The target is an SDR family oxidoreductase from a Gemmatimonadota bacterium, possibly one domain of the full protein. Its site combines an acidic helix face with a neighboring loop and strand.

Target sequence: MQGIAGRTILITGASRGLGAALAVAFGRAGARVAICARDGQALDAVAEAVVETGAVCYTRALDVRDEGKVEAWVRGAEQALGTPAVLVNNASALGPRVAIAEHDVAAWRETLDVNLTGAFLTSRAVLPFMLHRGDGVILNVSSGAAAPPRVEWGAYAVSKHALEGLSLNLAAELAGTGVRVNIVDPGAMRTEMRAAAYPTEDPAGVKLAAEVTGVFLWLAGDEAREVTGQRFRADEWAERRSSP

Starting nanobody: QVQLQESGGGLVQAGGSLRLSCAASGGTFSRYNMGWFRQAPGKEREFVAASIVPRGKTYYADSVRGRFTISRDNAKNTVYLEMNSLKPEDTAVYYCAAEEADPNVVGFRPDKAFWGQGTQVTVSS

Here is the predicted structure of the unmutated complex.
């Protein structure tokens, strides 16, 4: 994918699932990869996989709700690898699958803090670097749970709606700066989060996370340099690219 | 300041073997990630192999995996590249590189490295 080699890519929630698959995919494309997640051992395993592609990887164990550690991670990644070019906000908590009227308040706050405030904190931390360069892209990982409305999705669905709102407003504010913001709904993936949300689903019928990375690489690359403020479904994007 | 001196290059027939050595002086050898890079005429310098401290985890370019082995001798402050099953495509100047390790970085960063003078390896058909 043109326009990715040598660039510094930051990915949150990178210890498993889509985030881990993205780290490896960007490494294969020649990027320098910085990753964070709460689980340091799982994160180290992903860093090893990234290095196996021939790339270098910067790692920090952290919670995206921690403003100070987020700032240190972004600054450390810049110092070790170079100016951030891409931020993928992938860190997410599912929270309870319950009706809103029955939702535990602490779990509600936690879900919004991880899924919304965490993406705000990371975006705020990278934007000075991107604006100084006049170049960058933020990719916010949303969900089908954001729309249409769904019963018993609790704070998760609300948080993904809010993340899409953050994305669109930020894209509008950044118009003309060379910094882009886009939303990706990866669709159903064979991940631990999916298994927790749908415990009776047969995982063999669900795509692997590695199968949905293409739209992220495209959005990060030169072909999408005019693309901002848009929402992509990974399956629809893949179908359009395979059509004659 | 770490200083690096390569040796062991030469002319060898395809299918043959060579062992390159890189002696390090100055600085604390155990704190450095060590790597081998190569540059063929008219091409850019490319990664060959790395040994990453503290555990000595090794990494290889796809083109050399299974044929080349990087190793370290901490007592002699020396890193080696054992090259087997050599091909004409392996012909290049081979450079030793040292990069002070960062605990949050996995892999080798050539833009942060100190470099040796290089040693010529020529593989004839």
């Amino acid at each position: 994918m043109q326009g990715i080699a040598g660039r510094t890519i930051l990915i949150t929630g990178a210890s498993r699932g889509l985030g881990a698959a993205l780290a490896v995919a960007f490494g294969r494309a020649g990027a320098r990869v910085a990753i964070c997640a709460r689980d340091g051992q799982a994160l180290d395993a992903v860093a090893e996989a990234v290095v196996e592609t021939g790339a270098v990887c910067y790692t920090r164990a952290l919670d995206v709700r921690d403003e100070g550690k987020v700032e240190a991670w972004v600054r450390g990644a810049e110092q070790a690898l170079g100016t951030p070019a891409v931020l993928v906000n992938n860190a997410s908590a599912l929270g309870p699958r319950v009706a809103i009227a029955e939702h535990d308040v602490a779990a509600w706050r936690e879900t919004l803090d991880v899924n919304l405030t965490g993406a705000f904190l990371t975006s705020r931390a990278v934007l000075p670097f991107m604006l100084h360069r006049g170049d960058g892209v933020i990719l916010n990982v949303s969900s089908g749970a954001a729309a249409p409305p769904r019963v018993e999705w609790g704070a998760y669905a609300v948080s993904k709606h809010a993340l899409e709102g953050l994305s669109l407003n930020l894209a509008a504010e950044l118009a003309g700066t060379g910094v882009r913001v886009n939303i990706v709904d990866p669709g159903a993936m064979r991940t631990e989060m999916r298994a927790a949300a749908y415990p009776t689903e047969d995982p063999a019928g669900v795509k692997l996370a590695a199968e949905v990375t293409g739209v992220f690489l495209w959005l990060a690359g030169d072909e999408a340099r005019e693309v901002t403020g848009q929402r992509f479904r990974a399956d629809e994007w893949a179908e359009r690219r395979s059509s004659p | 300041q770490v200083q690096l001196q390569e040796s062991g290059g030469g002319l060898v027939q395809a299918g043959g073997s060579l062992r390159l050595s890189c002696a390090a002086s100055g600085g604390t050898f155990s704190r450095y990630n060590m790597g081998w890079f190569r540059q063929a005429p008219g091409k850019e310098r490319e990664f060959v192999a790395a040994s990453i401290v503290p555990r000595g985890k090794t990494y290889y370019a796809d083109s050399v995996r299974g044929r080349f082995t990087i190793s370290r001798d901490n007592a002699k402050n020396t890193v080696y590249l054992e090259m087997n099953s050599l091909k004409p495509e392996d012909t290049a100047v081979y450079y030793c590189a040292a990069e002070e390790a960062d605990p949050n970085v996995v892999g080798f960063r050539p833009d942060k490295a100190f470099w040796g003078q290089g040693t010529q390896v020529t593989v004839s058909s």

Numbering runs sequentially along each chain, not by an antibody scheme. All structures and binding outcomes here are computed predictions, not measurements.

At the start, the binder's CDR2 residues Lys57 and Tyr59 engage target Glu48, while its CDR3 residues Asn104 and Val106 form backbone hydrogen bonds with target Thr59 and Cys57. Each mutant is compared with the template, the best design so far.

## Mutant 1

Q: What does V106F do in CDR3?

A: The modelled interface improves greatly. Valine packs against target Ala47 and Val51, whereas phenylalanine reaches Asp44, Ala47, Glu48 and Thr59, keeping the backbone bond to Cys57. The ring probably fills the space between helix and strand more fully. This becomes the template.

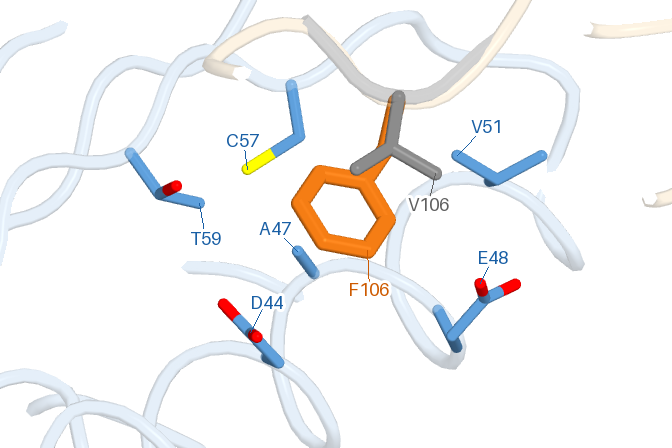
V106F near target Asp44, Ala47, Glu48, Val51, Cys57 and Thr59, with the old side chain gray, the new one orange and target residues blue. Here and below, any dashes link polar atoms that lie close in one sampled model; the description keeps to bonds found in a majority of the models.

## Mutant 2

Q: How does Y59N+F106R fare?

A: It is far inferior by the score. Arg106 forms salt bridges with target Asp44 and Glu48 but gives up the ring's packing on Ala47, Glu48 and Thr59. In CDR2, Asn59 loses tyrosine's hydrogen bond to target Glu48 and only grazes Val51. The new charge pairs apparently cannot repay these losses, though either change could be responsible.

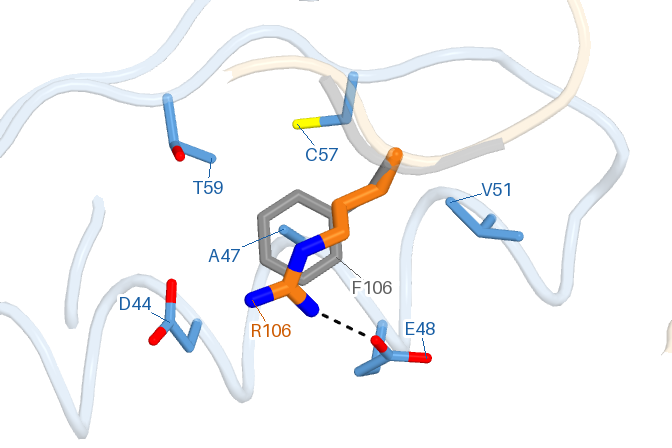
F106R with target Asp44, Ala47, Glu48 and Val51.

## Mutant 3

Q: What follows from F108G in CDR3?

A: It is predicted to destabilize the complex severely. Both residues merely brush target Val56, so direct contact explains little, although binder Tyr59 loses its packing on target Val51. The ring may support the loop's shape, which flexible glycine would loosen.

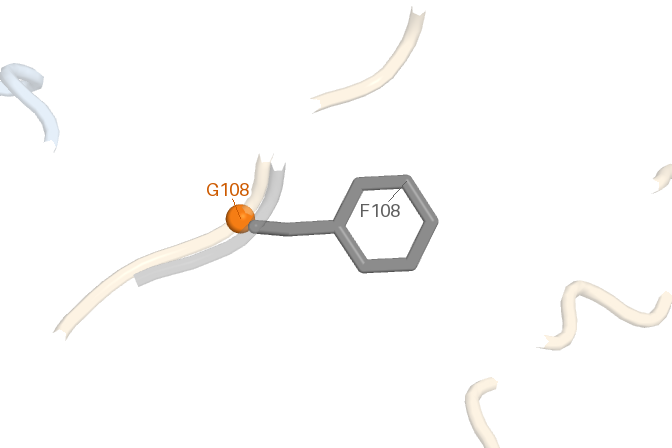
Close-up of F108G, with no target residue near enough to draw.

## Mutant 4

Q: What happens with V105E+G107Y, also in CDR3?

A: The calculation strongly disfavors it and finds no reliable binding position. In the template, Val105 lightly touches target Val56, Cys57, Tyr58 and Ala80, and Gly107 lies by Val51 and Val56. A charge in this largely nonpolar patch, a bulky ring in place of glycine, or both could be the obstacle.

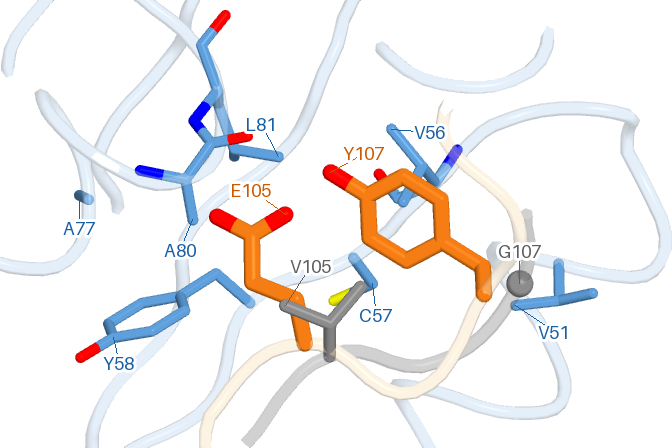
V105E+G107Y laid onto the earlier design's pose, near target Val51, Val56, Tyr58 and Ala80.

## Mutant 5

Q: What is the effect of N33D+F106I?

A: The pair is predicted to improve binding. Ile106 trades the ring's wider contacts for packing on target Val51 and keeps the Cys57 backbone bond. Position 33, in CDR1, makes no lasting contact either way. Elsewhere, the binder's framework Phe47 gains packing on target Glu52 and Gly54, and its Arg55 on target Asp44. The nanobody may seat better overall, but neither change can be credited alone. Both enter the template.

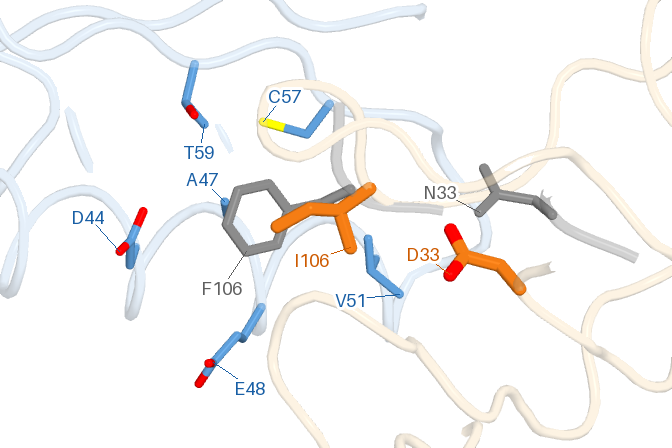
Close-up of N33D+F106I, showing target Asp44, Ala47, Glu48 and Val51.

## Mutant 6

Q: Where does N104E+V105I leave the design?

A: The modelled interface is about as good as before. Glu104 retains the contacts with target Tyr58 and Thr59 and adds packing and a salt bridge with Arg60. Ile105 packs on target Ala80, which valine only skims. An exposed salt bridge may gain little because both charges must shed water. The template stays.

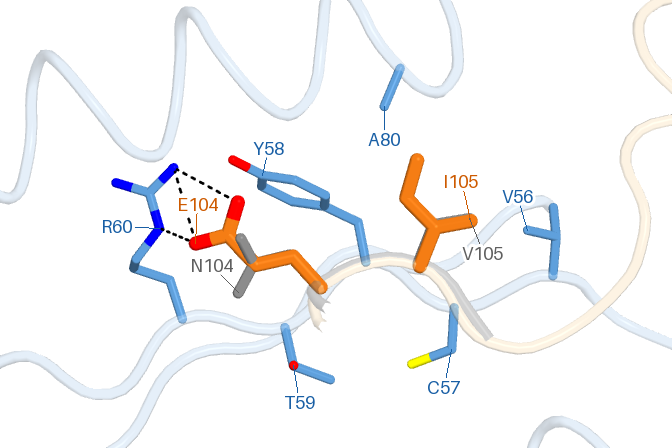
N104E+V105I with target Tyr58, Thr59, Arg60 and Ala80.

## Mutant 7

Q: How does R55G+N104G compare?

A: It is roughly level by the score, so the template stands. In CDR2, Gly55 forfeits arginine's salt bridges to target Asp44 and Glu48. Gly104 loses packing on target Tyr58 but keeps the backbone bond to Thr59, which needs no side chain. The lost contacts may matter little, or the changes may offset each other.

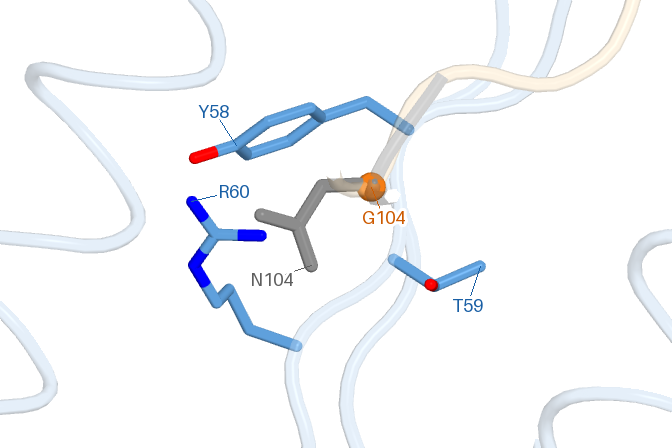
N104G beside target Tyr58, Thr59 and Arg60.

## Mutant 8

Q: What comes of Y59M+G107A?

A: The modelled interface deteriorates sharply. Met59 still packs on target Glu48, Val51 and Glu52 but lacks the hydroxyl that bonds to Glu48, and binder Lys57 loses its salt bridge to that glutamate. Ala107 presses on target Val51, which glycine barely reaches. Lost polar contacts or crowding of the loop could each explain the result.

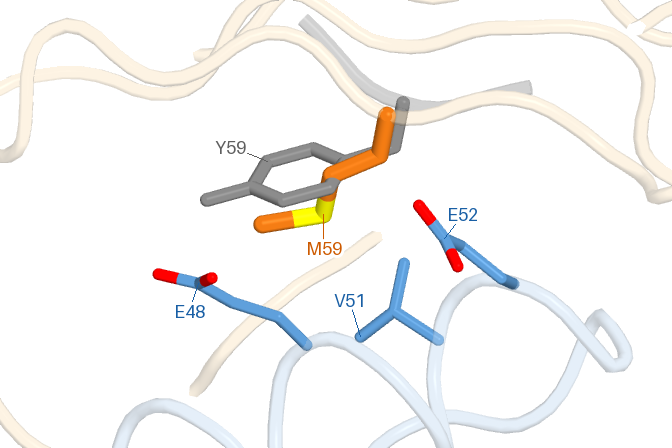
Y59M with target Glu48, Val51 and Glu52.

## Mutant 9

Q: What does F108Y do?

A: It is predicted to impair binding greatly. Tyrosine, like phenylalanine, scarcely touches target Val56. Other contacts shift: binder Tyr60 loses a backbone hydrogen bond to target Glu52, for example, while binder Lys112 gains one to the backbone of target Gln79. These hardly explain so large an effect. Given the glycine result, the loop may need a ring here that is wholly nonpolar.

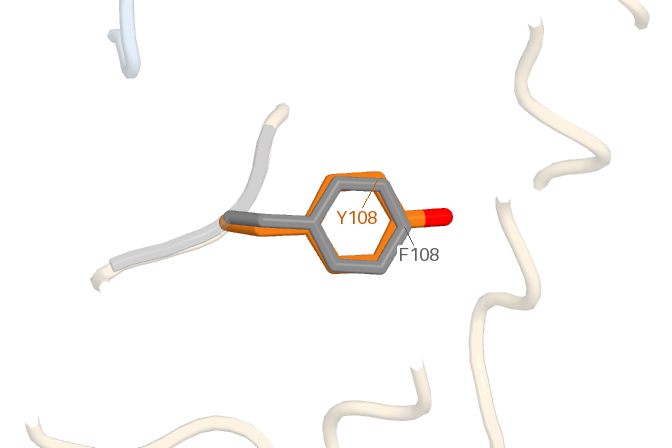
Close-up of F108Y, with no target residue within drawing range.

## Mutant 10

Q: How does the design respond to Y59R+N104R?

A: The calculation disfavors it. Arg59 replaces tyrosine's hydrogen bond with salt bridges to target Glu48 and Glu52 but loses Val51 packing. Arg104 keeps the backbone bond to target Thr59 yet brings positive charge close to Arg60. Binder Arg55 also lets go of target Asp44. Repulsion and lost packing are both plausible causes.

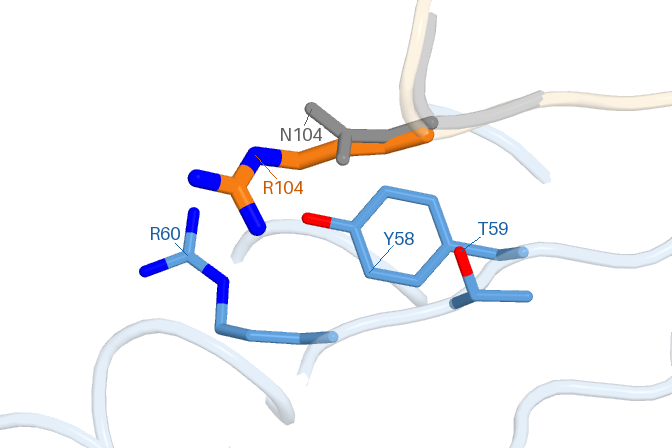
N104R next to target Tyr58, Thr59 and Arg60.

## Mutant 11

Q: What happens with R55G alone?

A: It is predicted to destabilize the complex. The salt bridges to target Asp44 and Glu48 disappear, as does binder Tyr60's backbone bond to target Glu52. Arginine therefore seems useful against this acidic helix, and N104G may have compensated for its loss in mutant 7.

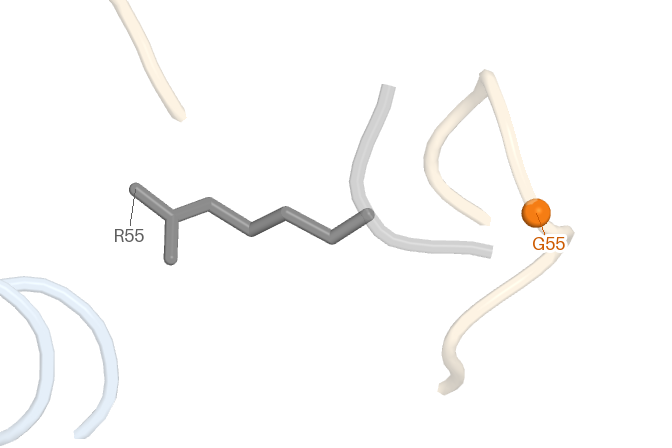
R55G with the old binder laid onto the new pose and no target residue close enough to draw.

## Mutant 12

Q: What is the result of D102E+I106M in CDR3?

A: This mutant is superior by the score. Met106 keeps the contacts with target Val51 and Cys57 and adds packing on Glu48. Glu102 just reaches target Ala80, whereas aspartate has no stable contact. Binder Arg55 loses its hold on target Asp44. Flexible methionine may fit the helix more closely, though the two changes are not tested separately. Both join the template.

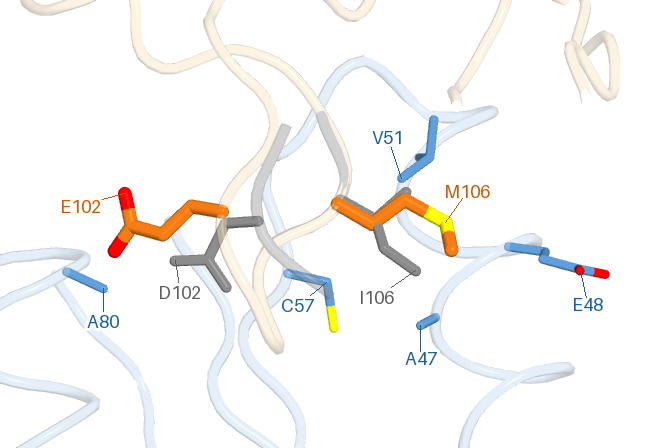
D102E+I106M with target Glu48, Val51, Cys57 and Ala80.

## Mutant 13

Q: What does P110Y+D111V do in CDR3?

A: It is heavily disfavored by the calculation. Val111 abandons aspartate's salt bridge to target Arg32, and Tyr110 grazes target Gly54 where proline grazes Arg32. New packing by binder Met106 on target Ala47 and binder Arg109 on target Leu81 does not compensate. Losing the charge pair, proline's rigidity or both may be responsible.

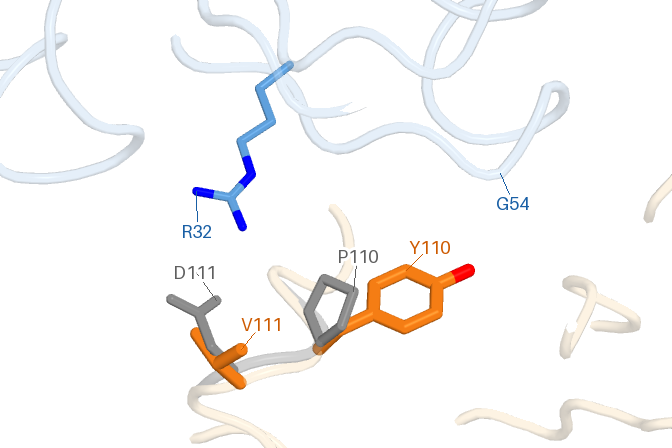
P110Y+D111V near target Arg32 and Gly54.

## Mutant 14

Q: How does V105D fare?

A: It is predicted to impair binding severely, and no dependable pose emerges. In the template, Val105 packs against target Tyr58. A carboxylate there would probably lose water without finding a partner, consistent with the glutamate in mutant 4 and the tolerated isoleucine in mutant 6.

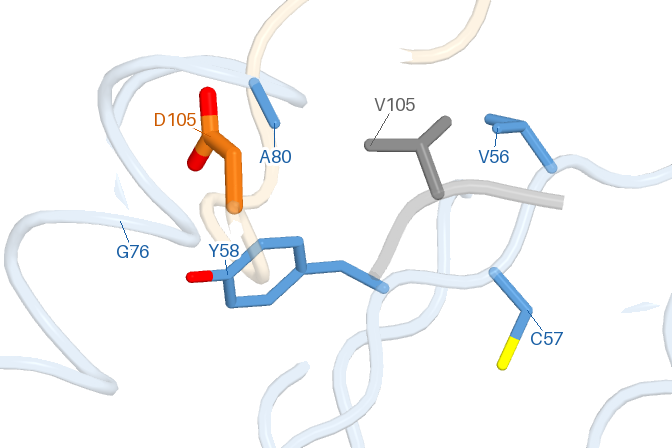
V105D laid onto the earlier design's pose, near target Val56, Tyr58 and Ala80.

## What the target wants

The best design is mutant 12, carrying N33D+D102E+V106M relative to the start. It is far superior to the starting nanobody by the score, and its interface is predicted with confidence.

Final sequence: QVQLQESGGGLVQAGGSLRLSCAASGGTFSRYDMGWFRQAPGKEREFVAASIVPRGKTYYADSVRGRFTISRDNAKNTVYLEMNSLKPEDTAVYYCAAEEAEPNVMGFRPDKAFWGQGTQVTVSS

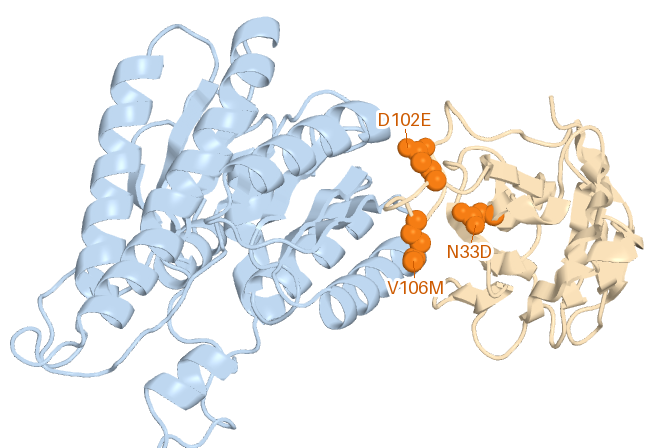
The whole final complex, with the target pale blue, the binder pale orange and side chains that differ from the start as orange spheres.

The predictions favor a CDR3 whose positions 104 and 106 bond to the backbone of target Thr59 and Cys57. They favor nonpolar side chains at binder 105, against target Tyr58, and at 106, where methionine meets target Glu48 and Val51. Position 104 appears more tolerant.

Around this core, the preferred binder offers Lys57 and Tyr59 to target Glu48, and framework Phe47, Tyr60 and Arg65 to target Glu52. Its Arg109 contacts target Val56 and Ala80, and its Asp111 pairs with target Arg32.

Single changes argue against replacing binder Phe108 with glycine or tyrosine, Arg55 with glycine, or Val105 with aspartate. Paired changes advise, less certainly, against replacing binder Tyr59, Gly107, Pro110 or Asp111, or placing arginine at 104 or 106. Extra salt bridges alone do not ensure better predicted binding.